Client: The target is a Streptomyces phosphopantetheine-binding protein: MERTRRIREMLEEQFLIEFDGELTGRSDLFKAGVIDSFGYVQLLSSIEQEFSIHLKDEDFLKNILTSLESIDAFVATKIAERDDR

The starting antibody Fv, with its heavy chain (HC) and light chain (LC) each numbered sequentially, is: VH: EVQLQESGPSLVKPSQTLSLTCSVTGDLIYRRKWSWIRKFPGNKLEYMGYISYDGSTNYHPSLKSRISITRDTSKNQHYLQLSSVTTEDTATYYCANIRRGYWGEGTLVTVSA VL: DIVLTQSPATLSVTPGDSVSLSCRASQSVDDYFHWYQQKSHESPRLLIKYADELMSGIPSRFSGSGSGTDFTLSINSVETEDFGMYFCQQIGSAPRTFGGGTKLEIK

A model of the two together, with the target as the first chain:
């Protein structure tokens, strides 16, 4: 899926990682030591620009965005909200 | 554009250490993972291991006691050392960034008395 | 180690034919799976990453499919520059392993 591929590429480039059988789309990137609070804010800003969406302050506080899968699902929701306006 | 070039001796005697250099142009090695792969006679490929941007390494378990991958970021080079070689280590050795599809030209190393 | 079994070992075709190359993994690797081409006297070239993602600069006649244990590389209308070796690779379980290769040769 194109959205998922773009998000995976963003994560791999920004955090210098490769997804594989050890670091999967379900892996908790904070527990894996890939992302910290600063990197998370930068990632969300990059996502806003890449997909032309707006993220609220409360979006930055949600713990559901710890993995590729959760980020992908969240971005899908935000794109749908943008397109329905 | 990114280019990778392997260099080192083409002939190594058994029990010696094989040492190869990968020179990278067009990218900074501290920003990527860099791998070593070898191709045996008969077209079998083996993934030997990699060095990550922070200097950490991951090695194929069968090679772990003999392999060392290191780097010099000031020269934009990374290195393979394989100790206690035998004739079974005869292969073409490649350095690569797998995810981005960058490969060197490969260098044939023959291990022979 | 995950064993990748490629079939057939050799595939003889005429330019213009369409072909499929198979790679089977001994355990599931999800989509952590790549395809490479290697022509004589050249380095391997990454064709497809993550089972079906065509690399930039690779002709659209190449495509990949599959997940889990069964993977296929398809070439629509083989061209003369396509002859050579094709290897599959899994990165779903350490150690990362390659298949034994399929030789695509002119009939």

Consultant: All structures and binding effects here are computed, not measured.

Client: LC Ile91, in CDR-L3, rests against the target's Asp20 and shares a backbone hydrogen bond with its Gly21. Would Ile91→Leu bind any differently from the starting baseline?

Consultant: No, predicted binding is essentially the same, so the baseline stays. Leucine, similar in size and character, keeps those contacts. Elsewhere, HC Asn97 gains a hydrogen bond to target Glu18, while HC Arg32 loses its salt bridge to target Glu13.

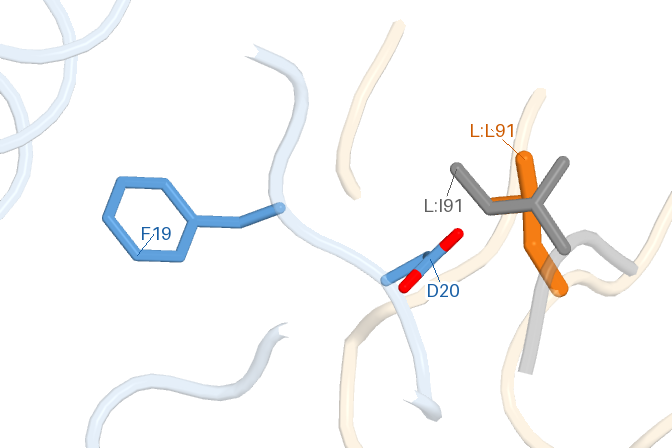
LC Ile91→Leu, with the old side chain gray, the new one orange, and target Phe19 and Asp20 blue. Only one of the repeated predictions is pictured each time, with dashes for its possible hydrogen bonds; a bond that most other predictions lack is treated as absent in the text.

Client: LC Asp30, in CDR-L1, has no lasting contact with the target. Does Asp30→Glu weaken or strengthen the association?

Consultant: It is predicted to strengthen it, and becomes the baseline. Glutamate forms a salt bridge with target Arg26, probably because its extra methylene brings the charge within reach.

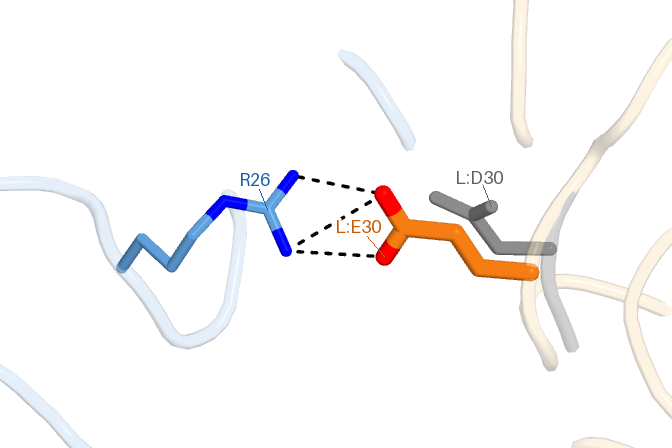
LC Asp30→Glu with target Arg26.

Client: LC Gly92, in CDR-L3, only grazes target Gly21. What is your best estimate for Gly92→Lys?

Consultant: Weaker binding, by this estimate. Lysine makes a backbone hydrogen bond with target Gly21 but puts a positive charge near target Arg26, and repulsion may outweigh the gain.

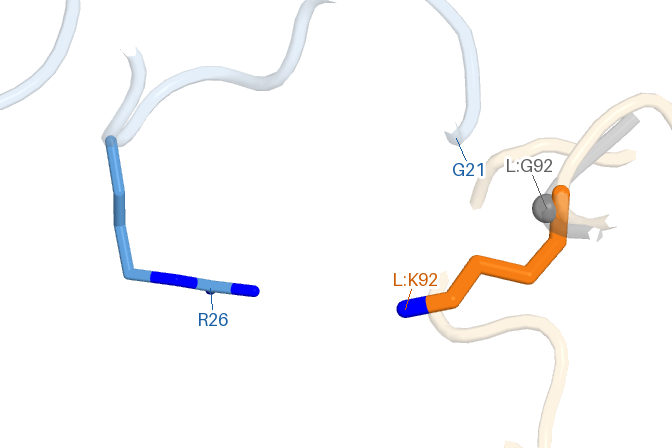
LC Gly92→Lys with target Gly21 and Arg26.

Client: LC Arg96, also in CDR-L3, forms a salt bridge with target Asp20. True or false: Arg96→Asn makes very little difference to binding.

Consultant: False; predicted binding deteriorates. The variant cannot be placed reliably, so its contacts are unknown. Short, neutral asparagine presumably cannot replace the charge pairing.

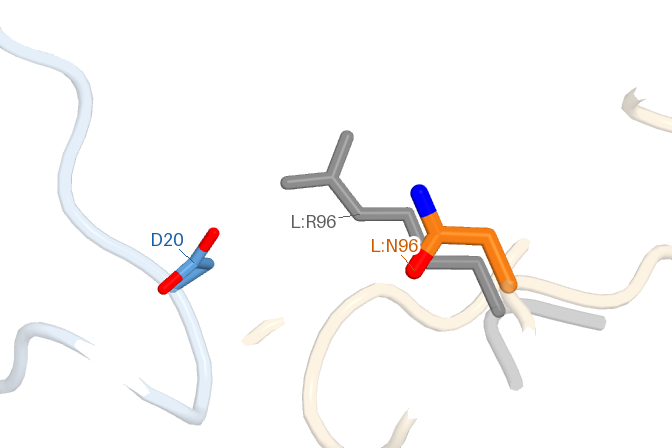
LC Arg96→Asn with target Asp20.

Client: LC Tyr50, in CDR-L2, lies against target Arg8 and Phe19, and hydrogen-bonds to the target's Glu12 and Phe19 backbone. Would LC Tyr50→His/Gly92→Leu, which also replaces the glycine beside target Gly21, bind differently from the baseline?

Consultant: Yes, more weakly in the prediction, with no dependable binding geometry. Histidine may fall short of tyrosine's partners, or leucine may crowd the loop; this variant cannot separate the effects.

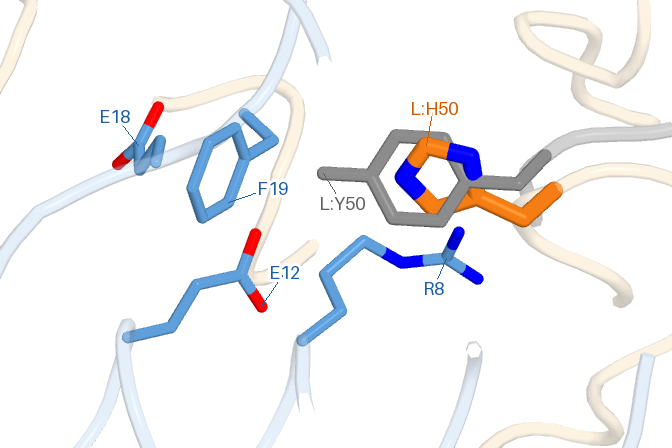
LC Tyr50→His with target Arg8, Glu12, Glu18 and Phe19.

Client: Does LC Tyr50→Asn alone, replacing that same ring and hydroxyl, weaken or strengthen the association?

Consultant: It weakens the modelled association. Asparagine just brushes target Arg8, and tyrosine's hydrogen bonds are gone. LC Lys49 also loses its salt bridge to target Glu9, and HC Arg99 ends up near the like-charged target Arg8. Asparagine is probably too short to fill this site.

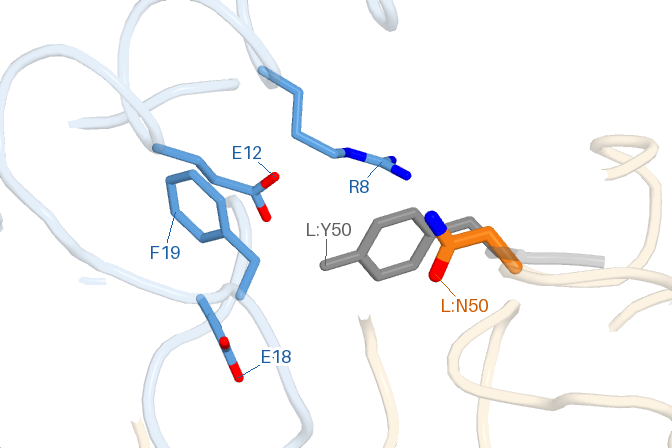
LC Tyr50→Asn with target Arg8, Glu12, Glu18 and Phe19.

Client: HC Lys33, in CDR-H1, sits against target Glu18 and forms a salt bridge with target Asp20. Would you estimate that Lys33→Ser strengthens, weakens or preserves binding?

Consultant: Weakens, by this estimate. Serine hardly reaches target Glu18, the Asp20 bridge disappears, and LC Asp31 loses its bridge to target Arg8. This acidic patch appears to favor a long, positive side chain.

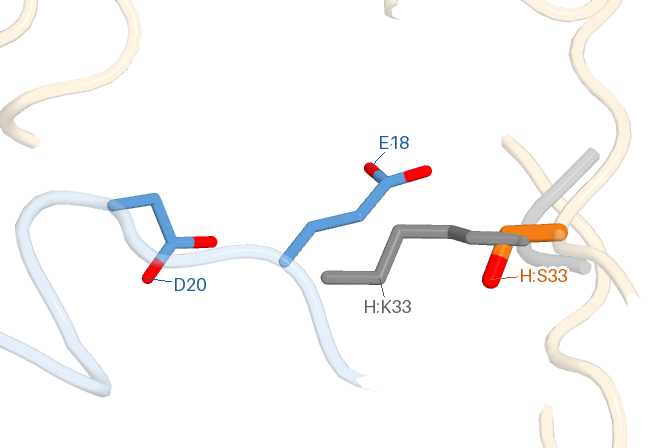
HC Lys33→Ser with target Glu18 and Asp20.

Client: LC Tyr32, in CDR-L1, covers target Phe19, Asp20, Gly21 and Thr24 and hydrogen-bonds to the target's Gly25 backbone. LC Asp52 skims target Met1, and LC Ile91 meets target Asp20 and Gly21. True or false: LC Tyr32→Glu/Asp52→Trp/Ile91→Arg barely alters binding.

Consultant: False; predicted binding deteriorates sharply, and no trustworthy arrangement emerges. Trading a broad ring for an acid near target Asp20 is a plausible cause, but either other change could contribute.

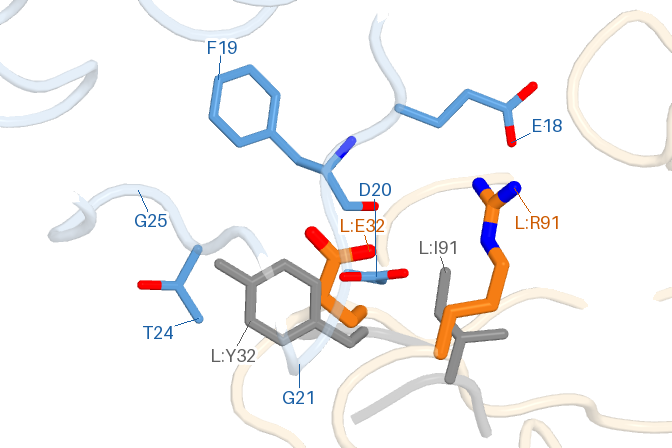
LC Tyr32→Glu/Ile91→Arg, overlaid on the baseline's pose, with target Glu18 through Gly21, Thr24 and Gly25.

Client: HC Tyr53, in CDR-H2, leans on target Leu16 and Ile17. LC Glu53, in CDR-L2, touches target Arg5 and pairs with target Arg8, but lies near the like-charged target Glu9. Would HC Tyr53→Asp with LC Tyr32→Asp/Glu53→Phe, which also replaces the ring over the target's loop, bind differently?

Consultant: Yes, far more weakly by prediction, and its placement is uncertain. Acids are probably poor substitutes for rings against nonpolar surfaces, and phenylalanine cannot form a salt bridge, but no change is isolated.

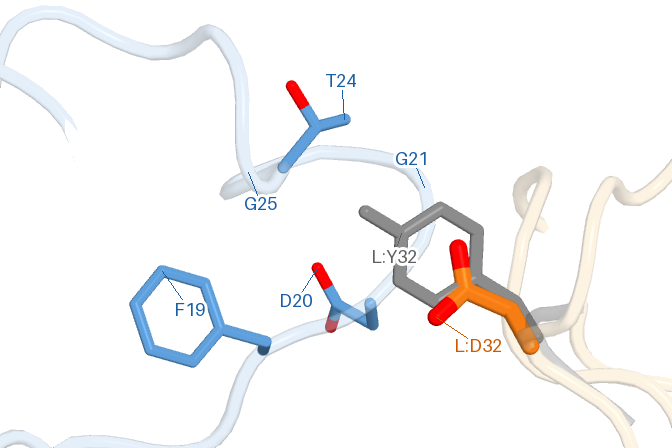
LC Tyr32→Asp, overlaid on the baseline's pose, with target Phe19, Asp20, Gly21, Thr24 and Gly25.

Client: Does LC Tyr50→Arg, at the site contacting target Arg8, Glu12 and Phe19, weaken or strengthen the association?

Consultant: It is predicted to do neither, so the baseline stays. Arginine lies along target Arg8 despite their shared charge. LC Tyr32 gains a hydrogen bond to the target's Asp20 backbone, while LC Asp31 loses its bridge to target Arg8. Arginine's length and flat tip may partly stand in for the ring.

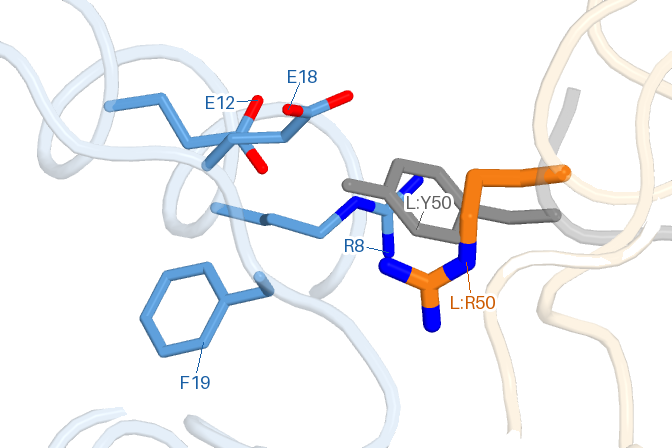
LC Tyr50→Arg with target Arg8, Glu12, Glu18 and Phe19.

Client: What is your estimate for LC Glu53→Tyr, replacing the acid next to target Arg5, Arg8 and Glu9?

Consultant: Binding is preserved, by this estimate, and the baseline is unchanged. Tyrosine still touches target Arg5. Losing the Arg8 bridge may be offset by relieved repulsion from Glu9 and by new salt bridges, from HC Arg99 to target Glu9 and from LC Asp52 to target Arg5.

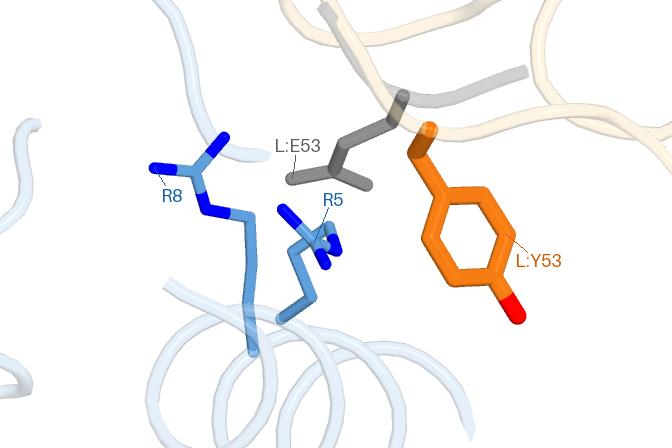
LC Glu53→Tyr with target Arg5 and Arg8.

Client: HC Arg31, in CDR-H1, pairs with target Glu13 and touches target Leu16. HC Asn58 grazes target Glu22, and LC Tyr50 spans target Arg8, Glu12 and Phe19. True or false: HC Arg31→Trp/Asn58→Tyr with LC Tyr50→Gln has little effect on binding.

Consultant: False; computed binding deteriorates, and the contacts cannot be read with confidence. Removing the arginine's charge or the tyrosine's ring could explain it, though the changes cannot be judged separately.

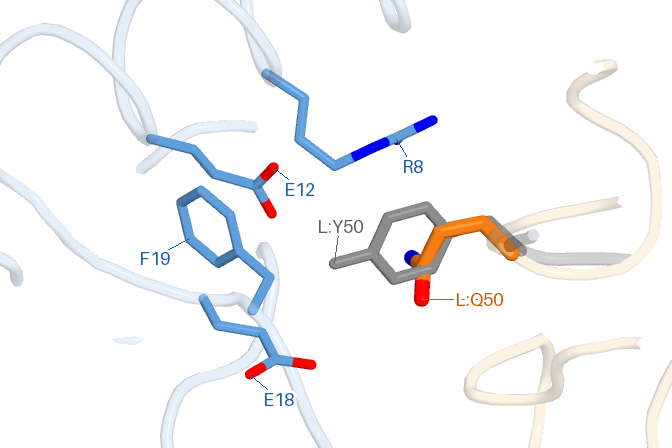
LC Tyr50→Gln with target Arg8, Glu12, Glu18 and Phe19.

Client: HC Arg99, in CDR-H3, lies against target Glu12 and Glu18, forming a salt bridge with Glu12. LC Asp31 pairs with target Arg8, and LC Tyr32 covers the loop around target Asp20. Would HC Arg99→His with LC Asp31→Glu/Tyr32→Ser bind differently?

Consultant: Yes, predicted binding is much weaker, with no well-defined complex. Histidine is shorter and mostly neutral, and serine offers little surface, so the combination may strip away important contacts on both chains.

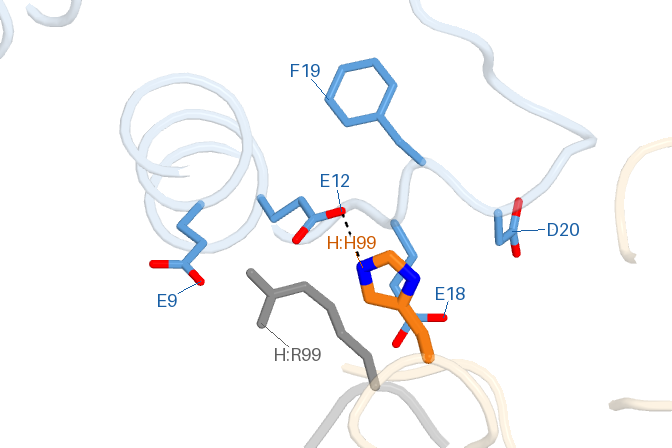
HC Arg99→His with target Glu9, Glu12, Glu18, Phe19 and Asp20.

Client: HC Tyr53 contacts target Leu16 and Ile17, while LC Ala94, in CDR-L3, skims target Glu22. Does HC Tyr53→His with LC Ala94→Ser weaken or strengthen the association?

Consultant: It strengthens the predicted association, and both changes enter the baseline. The contacts don't explain why: histidine only brushes target Leu16, serine still skims target Glu22, and HC Lys33 loses its bridge to target Asp20.

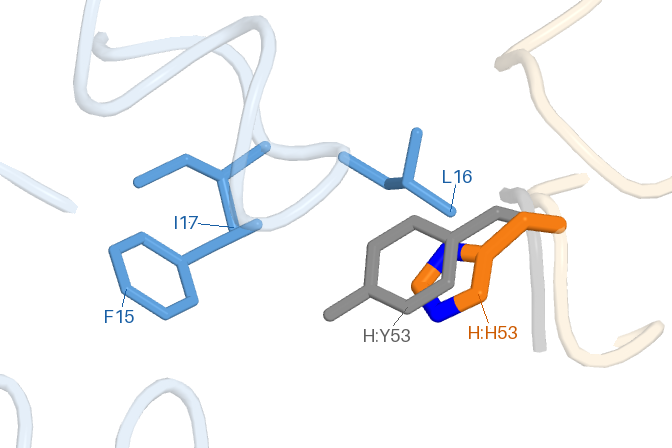
HC Tyr53→His with target Phe15, Leu16 and Ile17.

Client: In CDR-H1, HC Arg32 pairs with target Glu13, and HC Lys33 rests against target Glu18. How would you estimate that Arg32→Gly/Lys33→Arg affects binding?

Consultant: It strengthens binding, by this estimate, and becomes the baseline. Glycine gives up the bridge and merely grazes target Leu16, but HC Arg33 forms salt bridges with target Glu18 and Asp20. Its broad charged tip may suit those neighboring acids, although glycine's flexibility could also help.

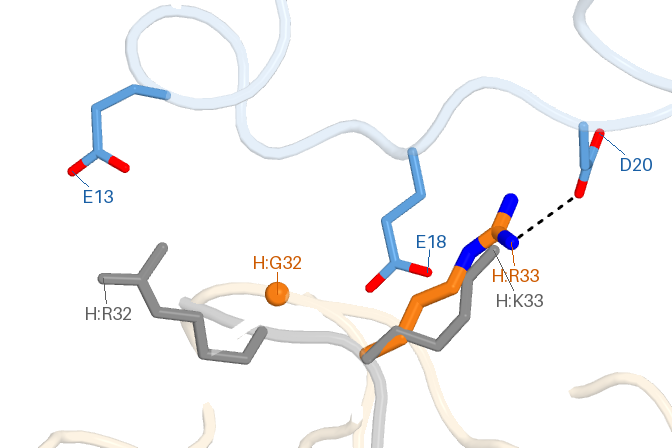
HC Arg32→Gly/Lys33→Arg with target Glu13, Glu18 and Asp20.

Client: HC Arg100, in CDR-H3, now makes only glancing contact with target Glu13. LC Asp31 pairs with target Arg8, and LC Ile91 meets target Asp20 and Gly21. True or false: HC Arg100→Lys with LC Asp31→Glu/Ile91→Leu leaves binding much as it is.

Consultant: False; predicted binding improves, and all three carry forward. Lysine forms a salt bridge with target Glu13, leucine keeps isoleucine's contacts, and glutamate finds no steady partner. LC Lys49 also sits near the like-charged target Arg8. Since leucine alone made little difference earlier, the lysine bridge is a plausible contributor, though it is not isolated.

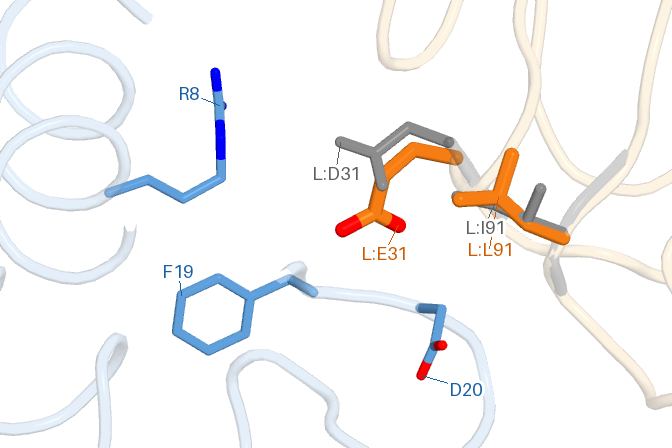
LC Asp31→Glu/Ile91→Leu with target Arg8, Phe19 and Asp20.

Client: HC Arg31 pairs with target Glu13, and LC Tyr50 retains its contacts with target Arg8, Glu12 and Phe19. Would HC Arg31→Asn with LC Tyr50→Trp bind differently?

Consultant: Yes, far more weakly in the model. Asparagine loses the salt bridge and just brushes target Leu16. Tryptophan lies against target Arg8 and Phe19 without tyrosine's hydrogen bonds. LC Tyr32 loses contact with target Phe19, though LC Lys49 is no longer near target Arg8. The lost polar contacts and the bulkier ring may both matter.

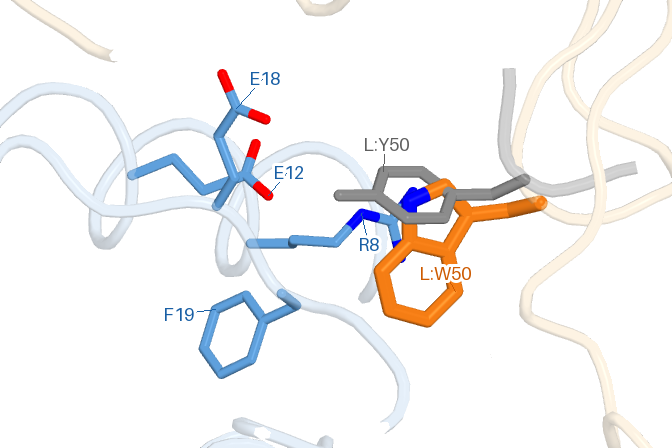
LC Tyr50→Trp with target Arg8, Glu12, Glu18 and Phe19.

Client: Which design comes out best overall?

Consultant: The one carrying HC Arg32→Gly/Lys33→Arg/Tyr53→His/Arg100→Lys and LC Asp30→Glu/Asp31→Glu/Ile91→Leu/Ala94→Ser. It is predicted to bind far better than the start, with moderate confidence in its interface.

Its sequence is: VH: EVQLQESGPSLVKPSQTLSLTCSVTGDLIYRGRWSWIRKFPGNKLEYMGYISHDGSTNYHPSLKSRISITRDTSKNQHYLQLSSVTTEDTATYYCANIRKGYWGEGTLVTVSA VL: DIVLTQSPATLSVTPGDSVSLSCRASQSVEEYFHWYQQKSHESPRLLIKYADELMSGIPSRFSGSGSGTDFTLSINSVETEDFGMYFCQQLGSSPRTFGGGTKLEIK

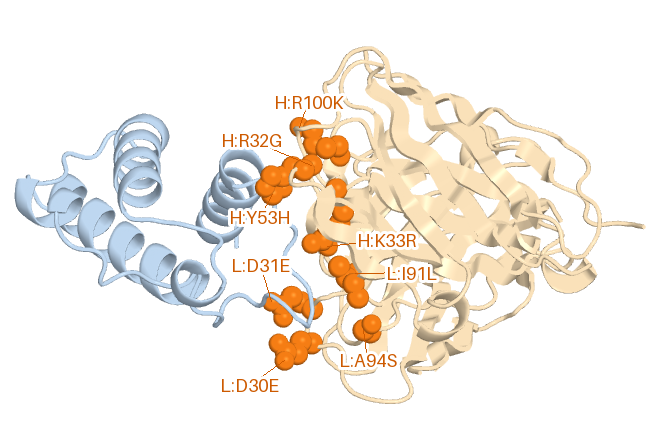
The final complex, with the target pale blue, the binder pale orange, and side chains that differ from the start as orange spheres.

Client: What does this target want from a binder?

Consultant: The predictions favor long, positive side chains facing its acids: HC Arg33 and LC Arg96 at target Glu18 and Asp20, and HC Arg31, Arg99 and Lys100 around target Glu13. Target Arg26 favors an acid long enough to reach it, LC Glu30.

They also favor keeping LC Tyr32 over the target's loop from Phe19 to Gly25, and LC Tyr50 against target Arg8 and Phe19, where its hydroxyl can hydrogen-bond. Every variant replacing LC Tyr32 fares much worse, though always alongside other changes. At LC 50, only arginine roughly matches tyrosine. There is latitude at LC 53, which accepts glutamate or tyrosine, and LC 91, which accepts isoleucine or leucine.

The predictions argue against short, neutral residues at HC 33, LC 50 or LC 96, and against a positive charge at LC 92, beside target Arg26.